Student: The target is a RiboL-PSP-HEPN domain-containing protein from Streptomyces, possibly just one domain of it: MTDSAHSALGDELPRLVGAAAVEGARAEFALRYLLVGLLDSQYAEIVAAGVPVGTLIANCKTIASEHLGLDKQQKTKAEDFLSDIEGLMKARNRLVHSILAIDQSDVAGEQSQQITALYSTYQKPGRSETMSVDKAREVAEKLRTAADELLIWTISTLPAASQQQVHPD

The starting binder is a nanobody, numbered sequentially along its chain: EVKLVESGGGLVQPGGSLRLSCAASGSGRRIFTMGWYRQTPGKQRDLVADIIRSGTTKYGDSVKGRFTISRDNTKNTVYLQMNSLKPEDTAVYYCYGETYTDVEYWGQGTQVTVSS

In silico complex, binder last:
């Protein structure tokens, strides 16, 4: 790897992490918006305030699965959104809460760029996971897309949600 | 549970064009990346083109400038416009899809043959 390519990669890592963090916040907003719509109560925003993202997802899954205002197809779609966002938030956490290194590896004569997530302070010492730089770039894009689509779906599907204030991007 | 159904393959003369399509159907898993790989007998599948849900595309070097990929998210369908076809483009073309959480789906393949 040349010095120029190495330098450009080092600059990109903070951008990747920052983008994942920003789009994670967008996903959290979309989840909270969904929970408020599902609850359909004048107290829903107070109840949803401050709820951690993992609990938001769990609550949305449980409430949607039992929701009298959703048909079977709508319940399945809500579960699909929530499962997608849940997996994406785990990937985002690896980027945001780990010590990261960028490595170049040769595999059968092909160069690839890898991000190694070191979990020494986040999980058990000595553990690491890797992902390609391309997959790391996708985390933010997937979160943004999933969050935007969930928000649109919520507004069109839940009548109470149409009463909430929506902040355009 | 997701099924990818390809169409549009066939026989075409060198310099000709074909349009492939692939529709995702089934139990509603959301597909983030769609595209095509191609394979000739005895060789590995090579990326032809893919497109993510927001529209960003990637092309294999040998097809860049000649092939155009696009998708219709409302129909869960991806299209490959293949222009200026060469005998070297002869292969089985497999539709490919990948979910937001990296679960992969593959079509059964459609034959494209470029010969006079």

Tutor: All the structures and changes in binding here are computed predictions, not measurements.

Student: How would you rate R53T as a modification to the binder?

Tutor: Beneficial, by the prediction. Arg53, in the binder's CDR2 loop, packs against the target's Glu149 and forms a salt bridge with it. The shorter, neutral threonine hydrogen-bonds to it instead. In CDR3, a backbone hydrogen bond to the target's Lys142 passes from Tyr100 to Thr99. These contacts don't clearly explain the gain, but the mutant becomes the template for further substitutions.

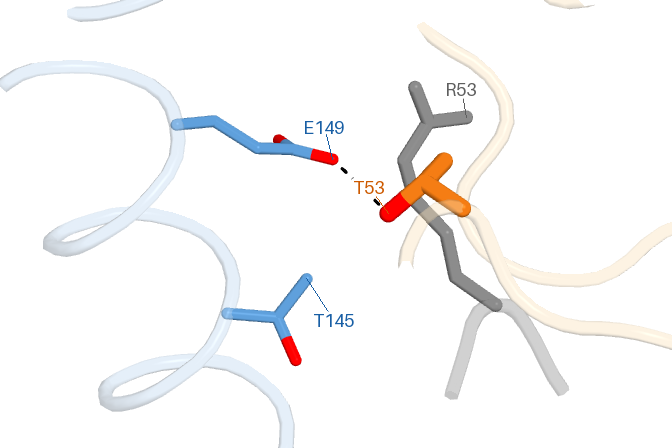
R53T beside the target's Thr145 and Glu149, with the old side chain gray, the new one orange and target residues blue. Here and below, any dashes link polar atoms that lie close in one sampled model; the text follows the consensus of the predictions, so the two can differ.

Student: Take G28S, I52S, S54R and D102Y together: helps, hurts, or neutral?

Tutor: Hurts badly, in the prediction, and no reliable pose emerges. In the template, Gly28 grazes the target's Asp80, Ile52 rests on its Glu141, and Ser54 has no stable partner. Asp102 forms salt bridges with the target's Lys135 and Lys142, despite the like charge of Glu138 nearby. Tyrosine cannot make those bridges, but with four substitutions we can't assign blame.

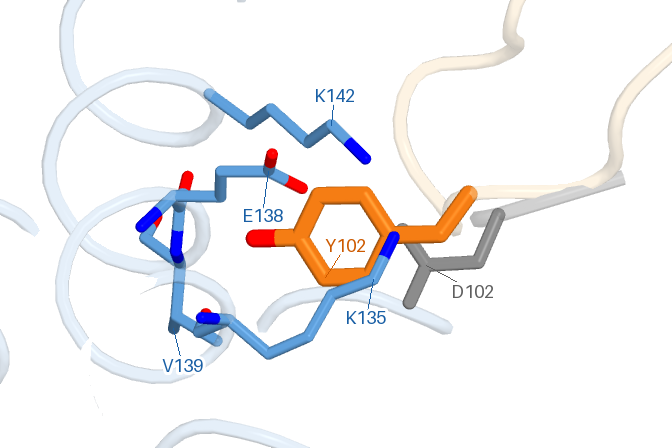
D102Y laid onto the template's pose, with the target's Lys135, Glu138, Val139 and Lys142.

Student: If we swap in Y100E, does the binder hold on any differently?

Tutor: Yes, its predicted hold is far weaker. Tyr100 in CDR3 packs against the target's Asp84, Leu88, Lys142, Thr145 and Ala146, and hydrogen-bonds to Glu149. With glutamate, there is no dependable pose. It removes the ring and would put negative charge near two acidic residues, both plausible costs.

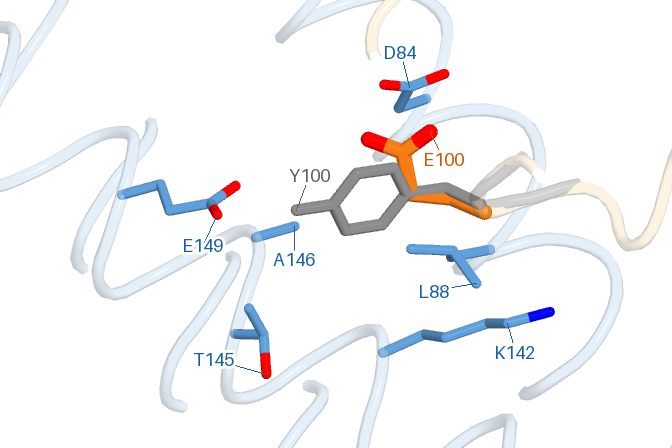
Y100E laid onto the template's pose, among the target's Asp84, Leu88, Lys142, Thr145, Ala146 and Glu149.

Student: True or false: compared with the template, Y100A changes binding very little.

Tutor: False; predicted binding deteriorates sharply, and the binder can't be placed with confidence. Alanine brings no charge, so repulsion isn't needed to explain a loss here. Its methyl group probably leaves empty the space that the ring fills between the target's helices.

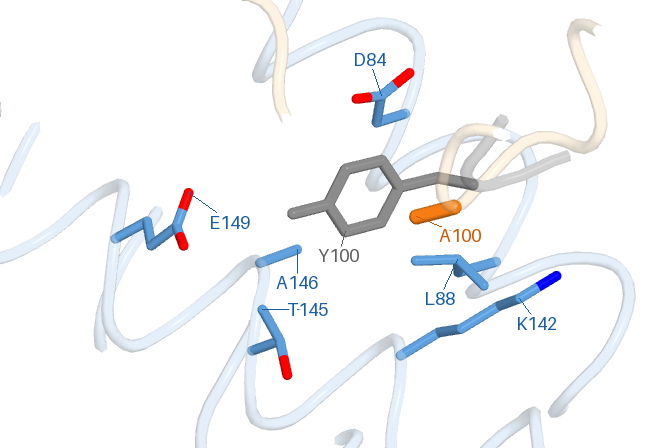
Y100A with the target's Asp84, Leu88, Lys142, Thr145, Ala146 and Glu149.

Student: How do you rate F32Y, I52T, T53S and T99S as a set?

Tutor: Most likely beneficial, and this mutant is the new template. In CDR1, Phe32 lies against the target's Glu141, Lys142 and Thr145; tyrosine keeps the last two. Thr52 gives up isoleucine's contact with Glu141, while Ser53 preserves the hydrogen bond to Glu149. Ser99 only brushes Lys142, whose hydrogen bond returns to the backbone of the binder's Tyr100, and Asp102 gains packing against the target's Lys135. No one substitution can take the credit.

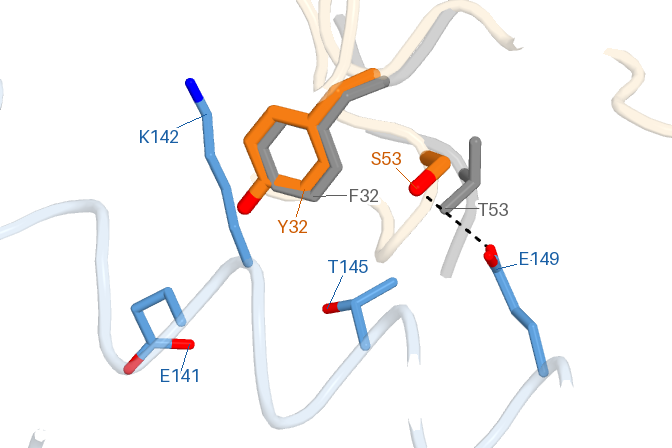
F32Y and T53S with the target's Glu141, Lys142, Thr145 and Glu149.

Student: Does Y100N help, hurt, or make no difference?

Tutor: It is predicted to hurt a great deal, leaving no trustworthy pose. Asparagine can form hydrogen bonds, but it lacks tyrosine's reach and broad face. Polarity alone apparently can't replace packing against the target's Leu88, Ala146 and their neighbors.

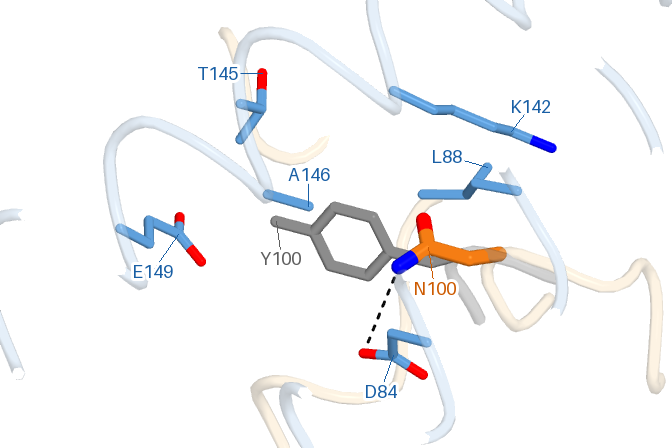
Y100N among the target's Asp84, Leu88, Lys142, Thr145, Ala146 and Glu149.

Student: With Y32N, does the binder's grip change?

Tutor: Yes, the modelled grip is much poorer. Tyr32 packs on the target's Lys142 and Thr145, whereas asparagine only skims Lys142. The binder's Ser54 and Thr56 pick up hydrogen bonds to the target's Glu141, but these don't seem to compensate for the missing ring.

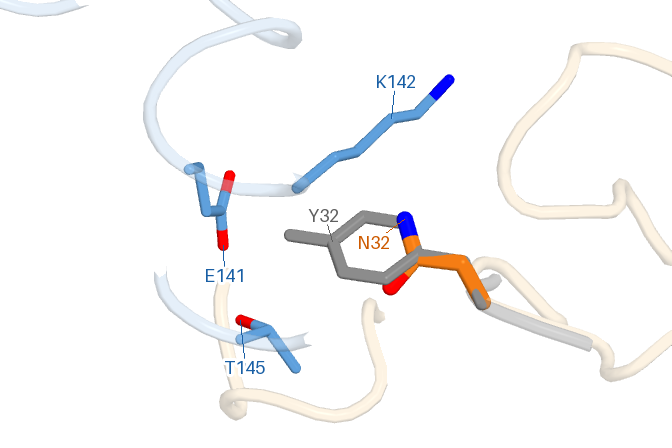
Y32N beside the target's Glu141, Lys142 and Thr145.

Student: True or false: Y100V leaves binding about where it is.

Tutor: False; computed binding falls steeply, with no convincing pose. Valine is hydrophobic, which might suit the target's Leu88 and Ala146, but it is short and branched. It probably can't span the surface that tyrosine covers.

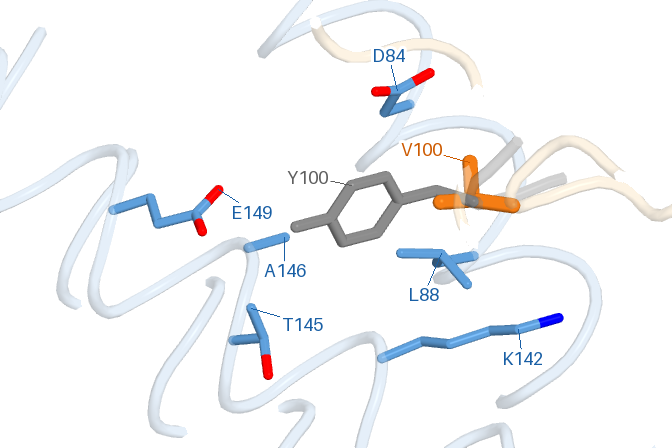
Y100V with the target's Asp84, Leu88, Lys142, Thr145, Ala146 and Glu149.

Student: What is your rating of G28S on its own?

Tutor: Very harmful, according to the prediction. Gly28 in CDR1 has only a glancing contact with the target's Asp80. Serine makes no consistent contact, and the binder adopts a different pose. So small a lost contact explains little; perhaps the loop needs a backbone shape that glycine allows. This substitution could also account for the loss in the earlier mutant containing it.

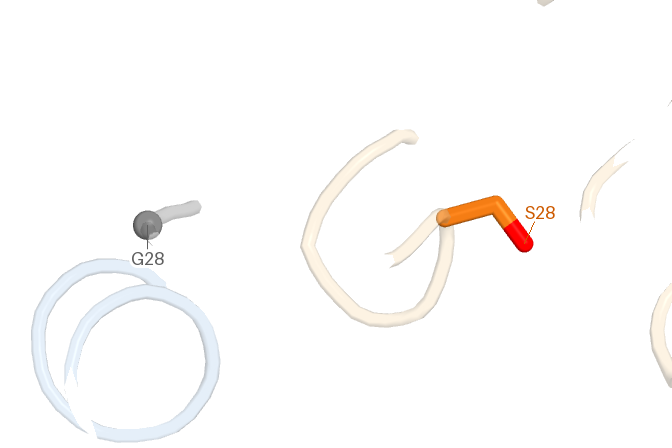
G28S with the old binder laid onto the new pose, and no target residue close enough to draw.

Student: And Y32A: helps, hurts, or neutral?

Tutor: Hurts severely, by the computation, and the pose becomes uncertain. Alanine offers almost nothing to lay against the target's Thr145 or the hydrocarbon stem of its Lys142. As with asparagine, the lost ring is the likely cause.

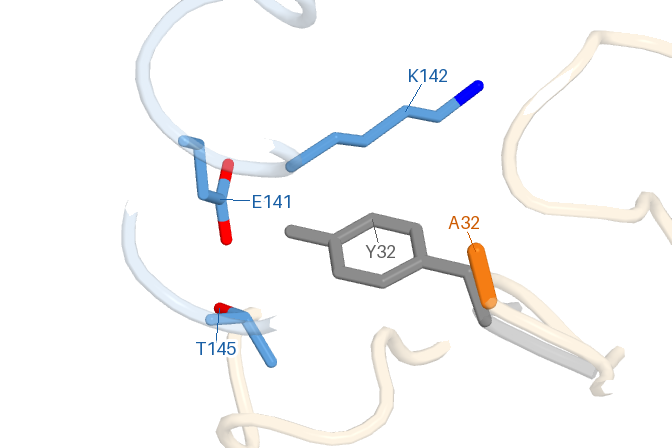
Y32A beside the target's Glu141, Lys142 and Thr145.

Student: If we swap in R30K, Y32Q, S99T and Y100N, does the binder hold differently?

Tutor: Yes, it is expected to lose much of its hold, and no clear pose remains. Arg30 in CDR1 packs on the target's Asp80 and Phe81 and forms salt bridges with Asp84 and Glu149. Lysine keeps the charge but lacks arginine's flat, branched tip. Ser99 has little contact to lose, while both tyrosine rings disappear. Y100N alone already causes a large predicted loss, so this says little about the other three.

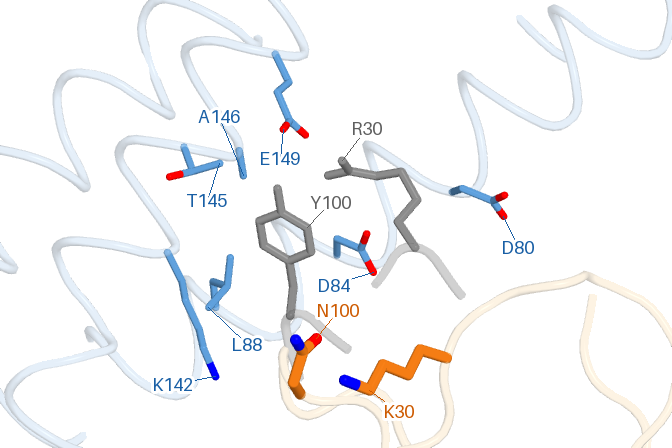
Y100N and R30K with target residues including Asp80, Asp84, Leu88, Lys142 and Glu149.

Student: True or false: S53R makes little difference to binding.

Tutor: False; predicted binding improves, and this becomes the template. Serine's hydrogen bond to the target's Glu149 gives way to a salt bridge, with packing on Thr145 and Glu149. CDR1 contacts shift too: Ser27 hydrogen-bonds to the target's Asp80, and Arg29 gains packing on Phe81 and a salt bridge to Asp84. Meanwhile, the binder's Arg30 lets go of Phe81 and Glu149, and its Tyr100 loses the hydrogen bond to Glu149.

Removing arginine here is favorable in the starting design, yet restoring it is favorable now. Its value seems to depend on the surrounding residues, which now include Tyr32, Thr52 and Ser99.

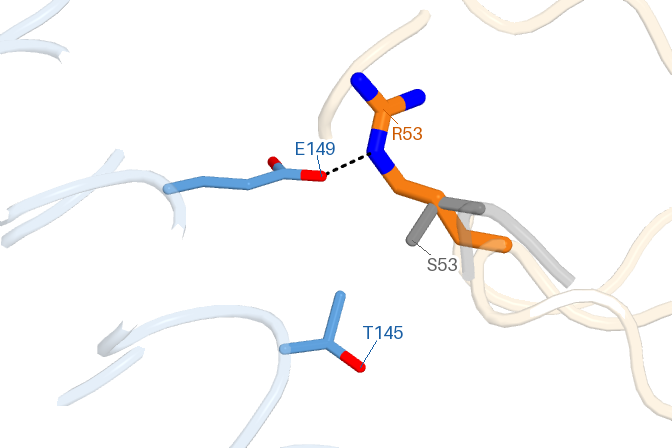
S53R beside the target's Thr145 and Glu149.

Student: How would you rate R29L?

Tutor: Strongly harmful, most likely, with no reliable pose. In this template, Arg29 packs on the target's Phe81 and forms salt bridges with both Asp84 and Glu149. Leucine might pack against a phenylalanine, but it offers nothing to the two carboxylates.

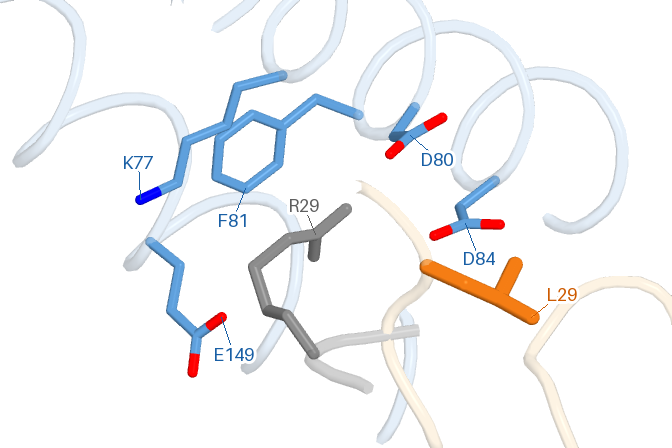
R29L laid onto the template's pose, with the target's Lys77, Asp80, Phe81, Asp84 and Glu149.

Student: Is Y32Q alone a help, a hindrance, or neutral?

Tutor: A major hindrance in the prediction, which no longer settles on a pose. Glutamine is longer than asparagine, but it is flexible and polar. It seems a poor substitute for a rigid ring against the target's Lys142 and Thr145.

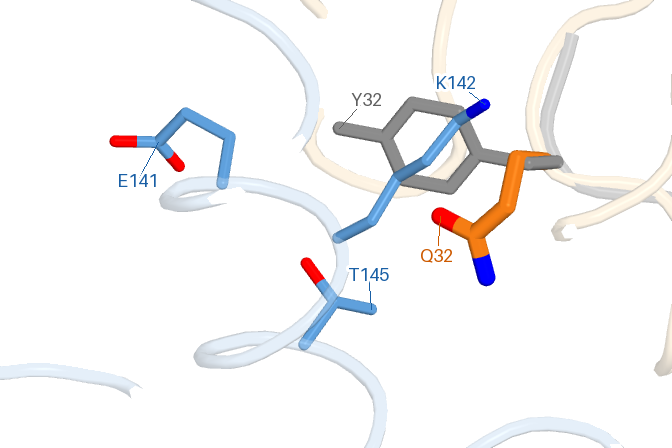
Y32Q laid onto the template's pose, beside the target's Glu141, Lys142 and Thr145.

Student: Does swapping in S27K alter the binder's hold?

Tutor: Not really; predicted binding is about the same, and the template keeps serine. Ser27 hydrogen-bonds to the target's Asp80, while lysine packs against it and forms a salt bridge. At the edge of the interface, competition from water and the cost of ordering a flexible side chain may cancel the added attraction.

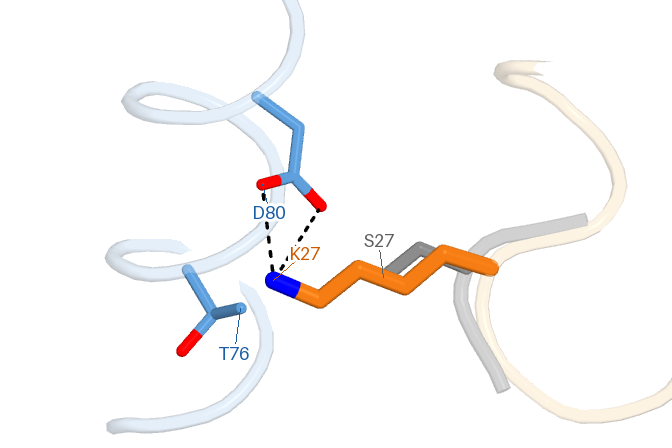
S27K beside the target's Thr76 and Asp80.

Student: True or false: E98D barely changes binding.

Tutor: False; modelled binding is far worse. Glu98 in CDR3 forms a salt bridge with the target's Lys135. Aspartate keeps that bridge, but the pose changes and its negative charge lies near the target's Glu138. Being one carbon shorter, it may reach the lysine only at the cost of a poorer fit.

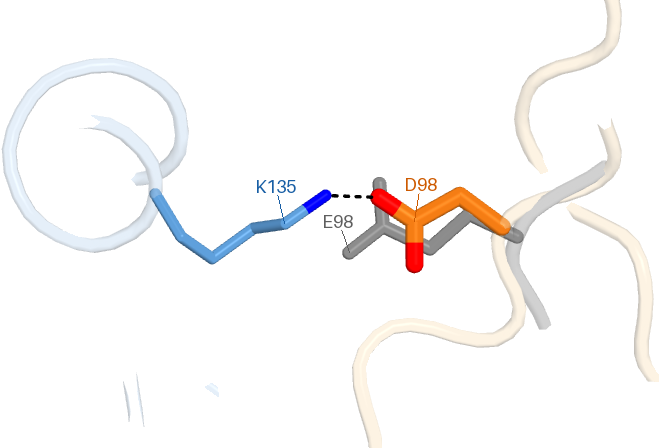
E98D with the target's Lys135, the old binder laid onto the new pose.

Student: What rating does R29F get?

Tutor: Very harmful, as predicted, and the binder's position is uncertain. A ring could in principle stack on the target's Phe81, but it can't replace the salt bridges to Asp84 and Glu149. Together with leucine, this suggests that hydrophobic packing isn't enough here.

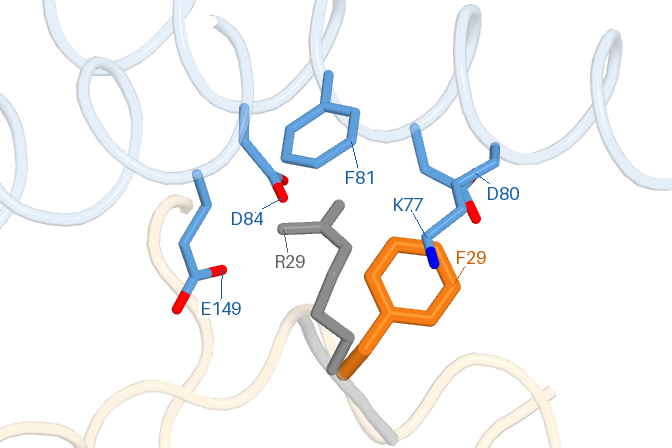
R29F laid onto the template's pose, with the target's Lys77, Asp80, Phe81, Asp84 and Glu149.

Student: Y32L: helps, hurts, or neutral?

Tutor: It is expected to hurt greatly, and gives no credible pose. Leucine is sizeable and hydrophobic, but not flat. Since only phenylalanine and tyrosine have appeared here in templates, I infer that the target's Lys142 and Thr145 favor an aromatic face.

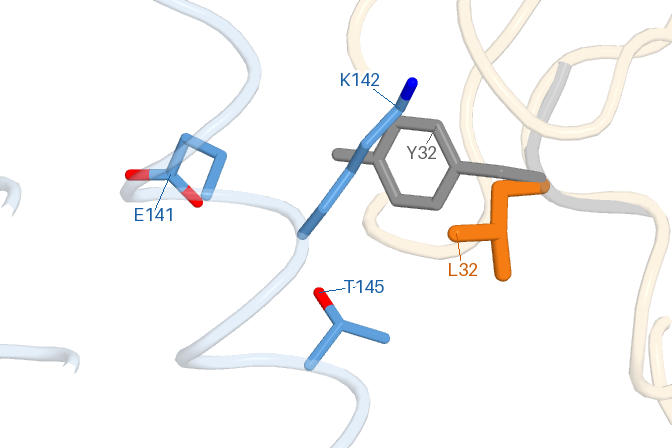
Y32L laid onto the template's pose, beside the target's Glu141, Lys142 and Thr145.

Student: Which design is best overall?

Tutor: The template produced by S53R, with a confidently modelled interface and far better predicted binding than the start. Since position 53 is arginine again, its net substitutions are F32Y, I52T and T99S.

Its sequence is: EVKLVESGGGLVQPGGSLRLSCAASGSGRRIYTMGWYRQTPGKQRDLVADITRSGTTKYGDSVKGRFTISRDNTKNTVYLQMNSLKPEDTAVYYCYGESYTDVEYWGQGTQVTVSS

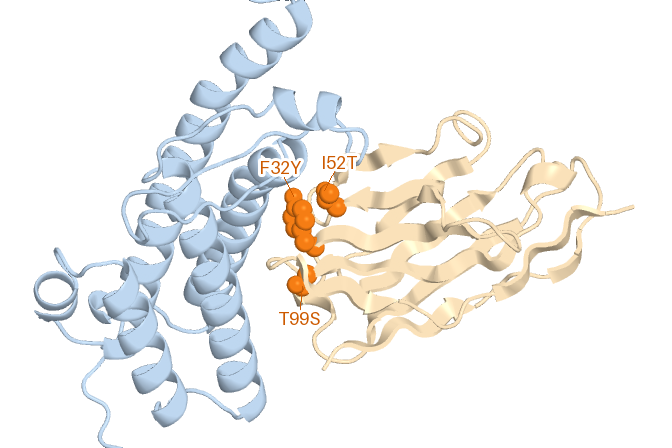
The whole final complex, with the target pale blue, the binder pale orange and side chains that differ from the start as orange spheres.

Student: So what does this target want from a binder?

Tutor: The predictions favor two aromatic side chains on its helices, with complementary charges on either side. The binder's Tyr100 covers the target's Asp84, Leu88, Lys142, Thr145 and Ala146, while Tyr32 lies against Lys142 and Thr145.

The target's acidic patch of Asp80, Asp84 and Glu149 is met by the binder's Arg29, Arg30 and Arg53. The evidence is strongest for Arg29; Arg30 is never changed alone, and the preference at 53 depends on context. On the other side, the binder's Glu98 pairs with the target's Lys135, and Asp102 with Lys135 and Lys142, though Asp102 is also untested alone. Position 27 accepts serine or lysine.

The predictions favor keeping Gly28, and disfavor non-aromatic side chains at 32 or 100, hydrophobic ones at 29, and shortening Glu98 to aspartate.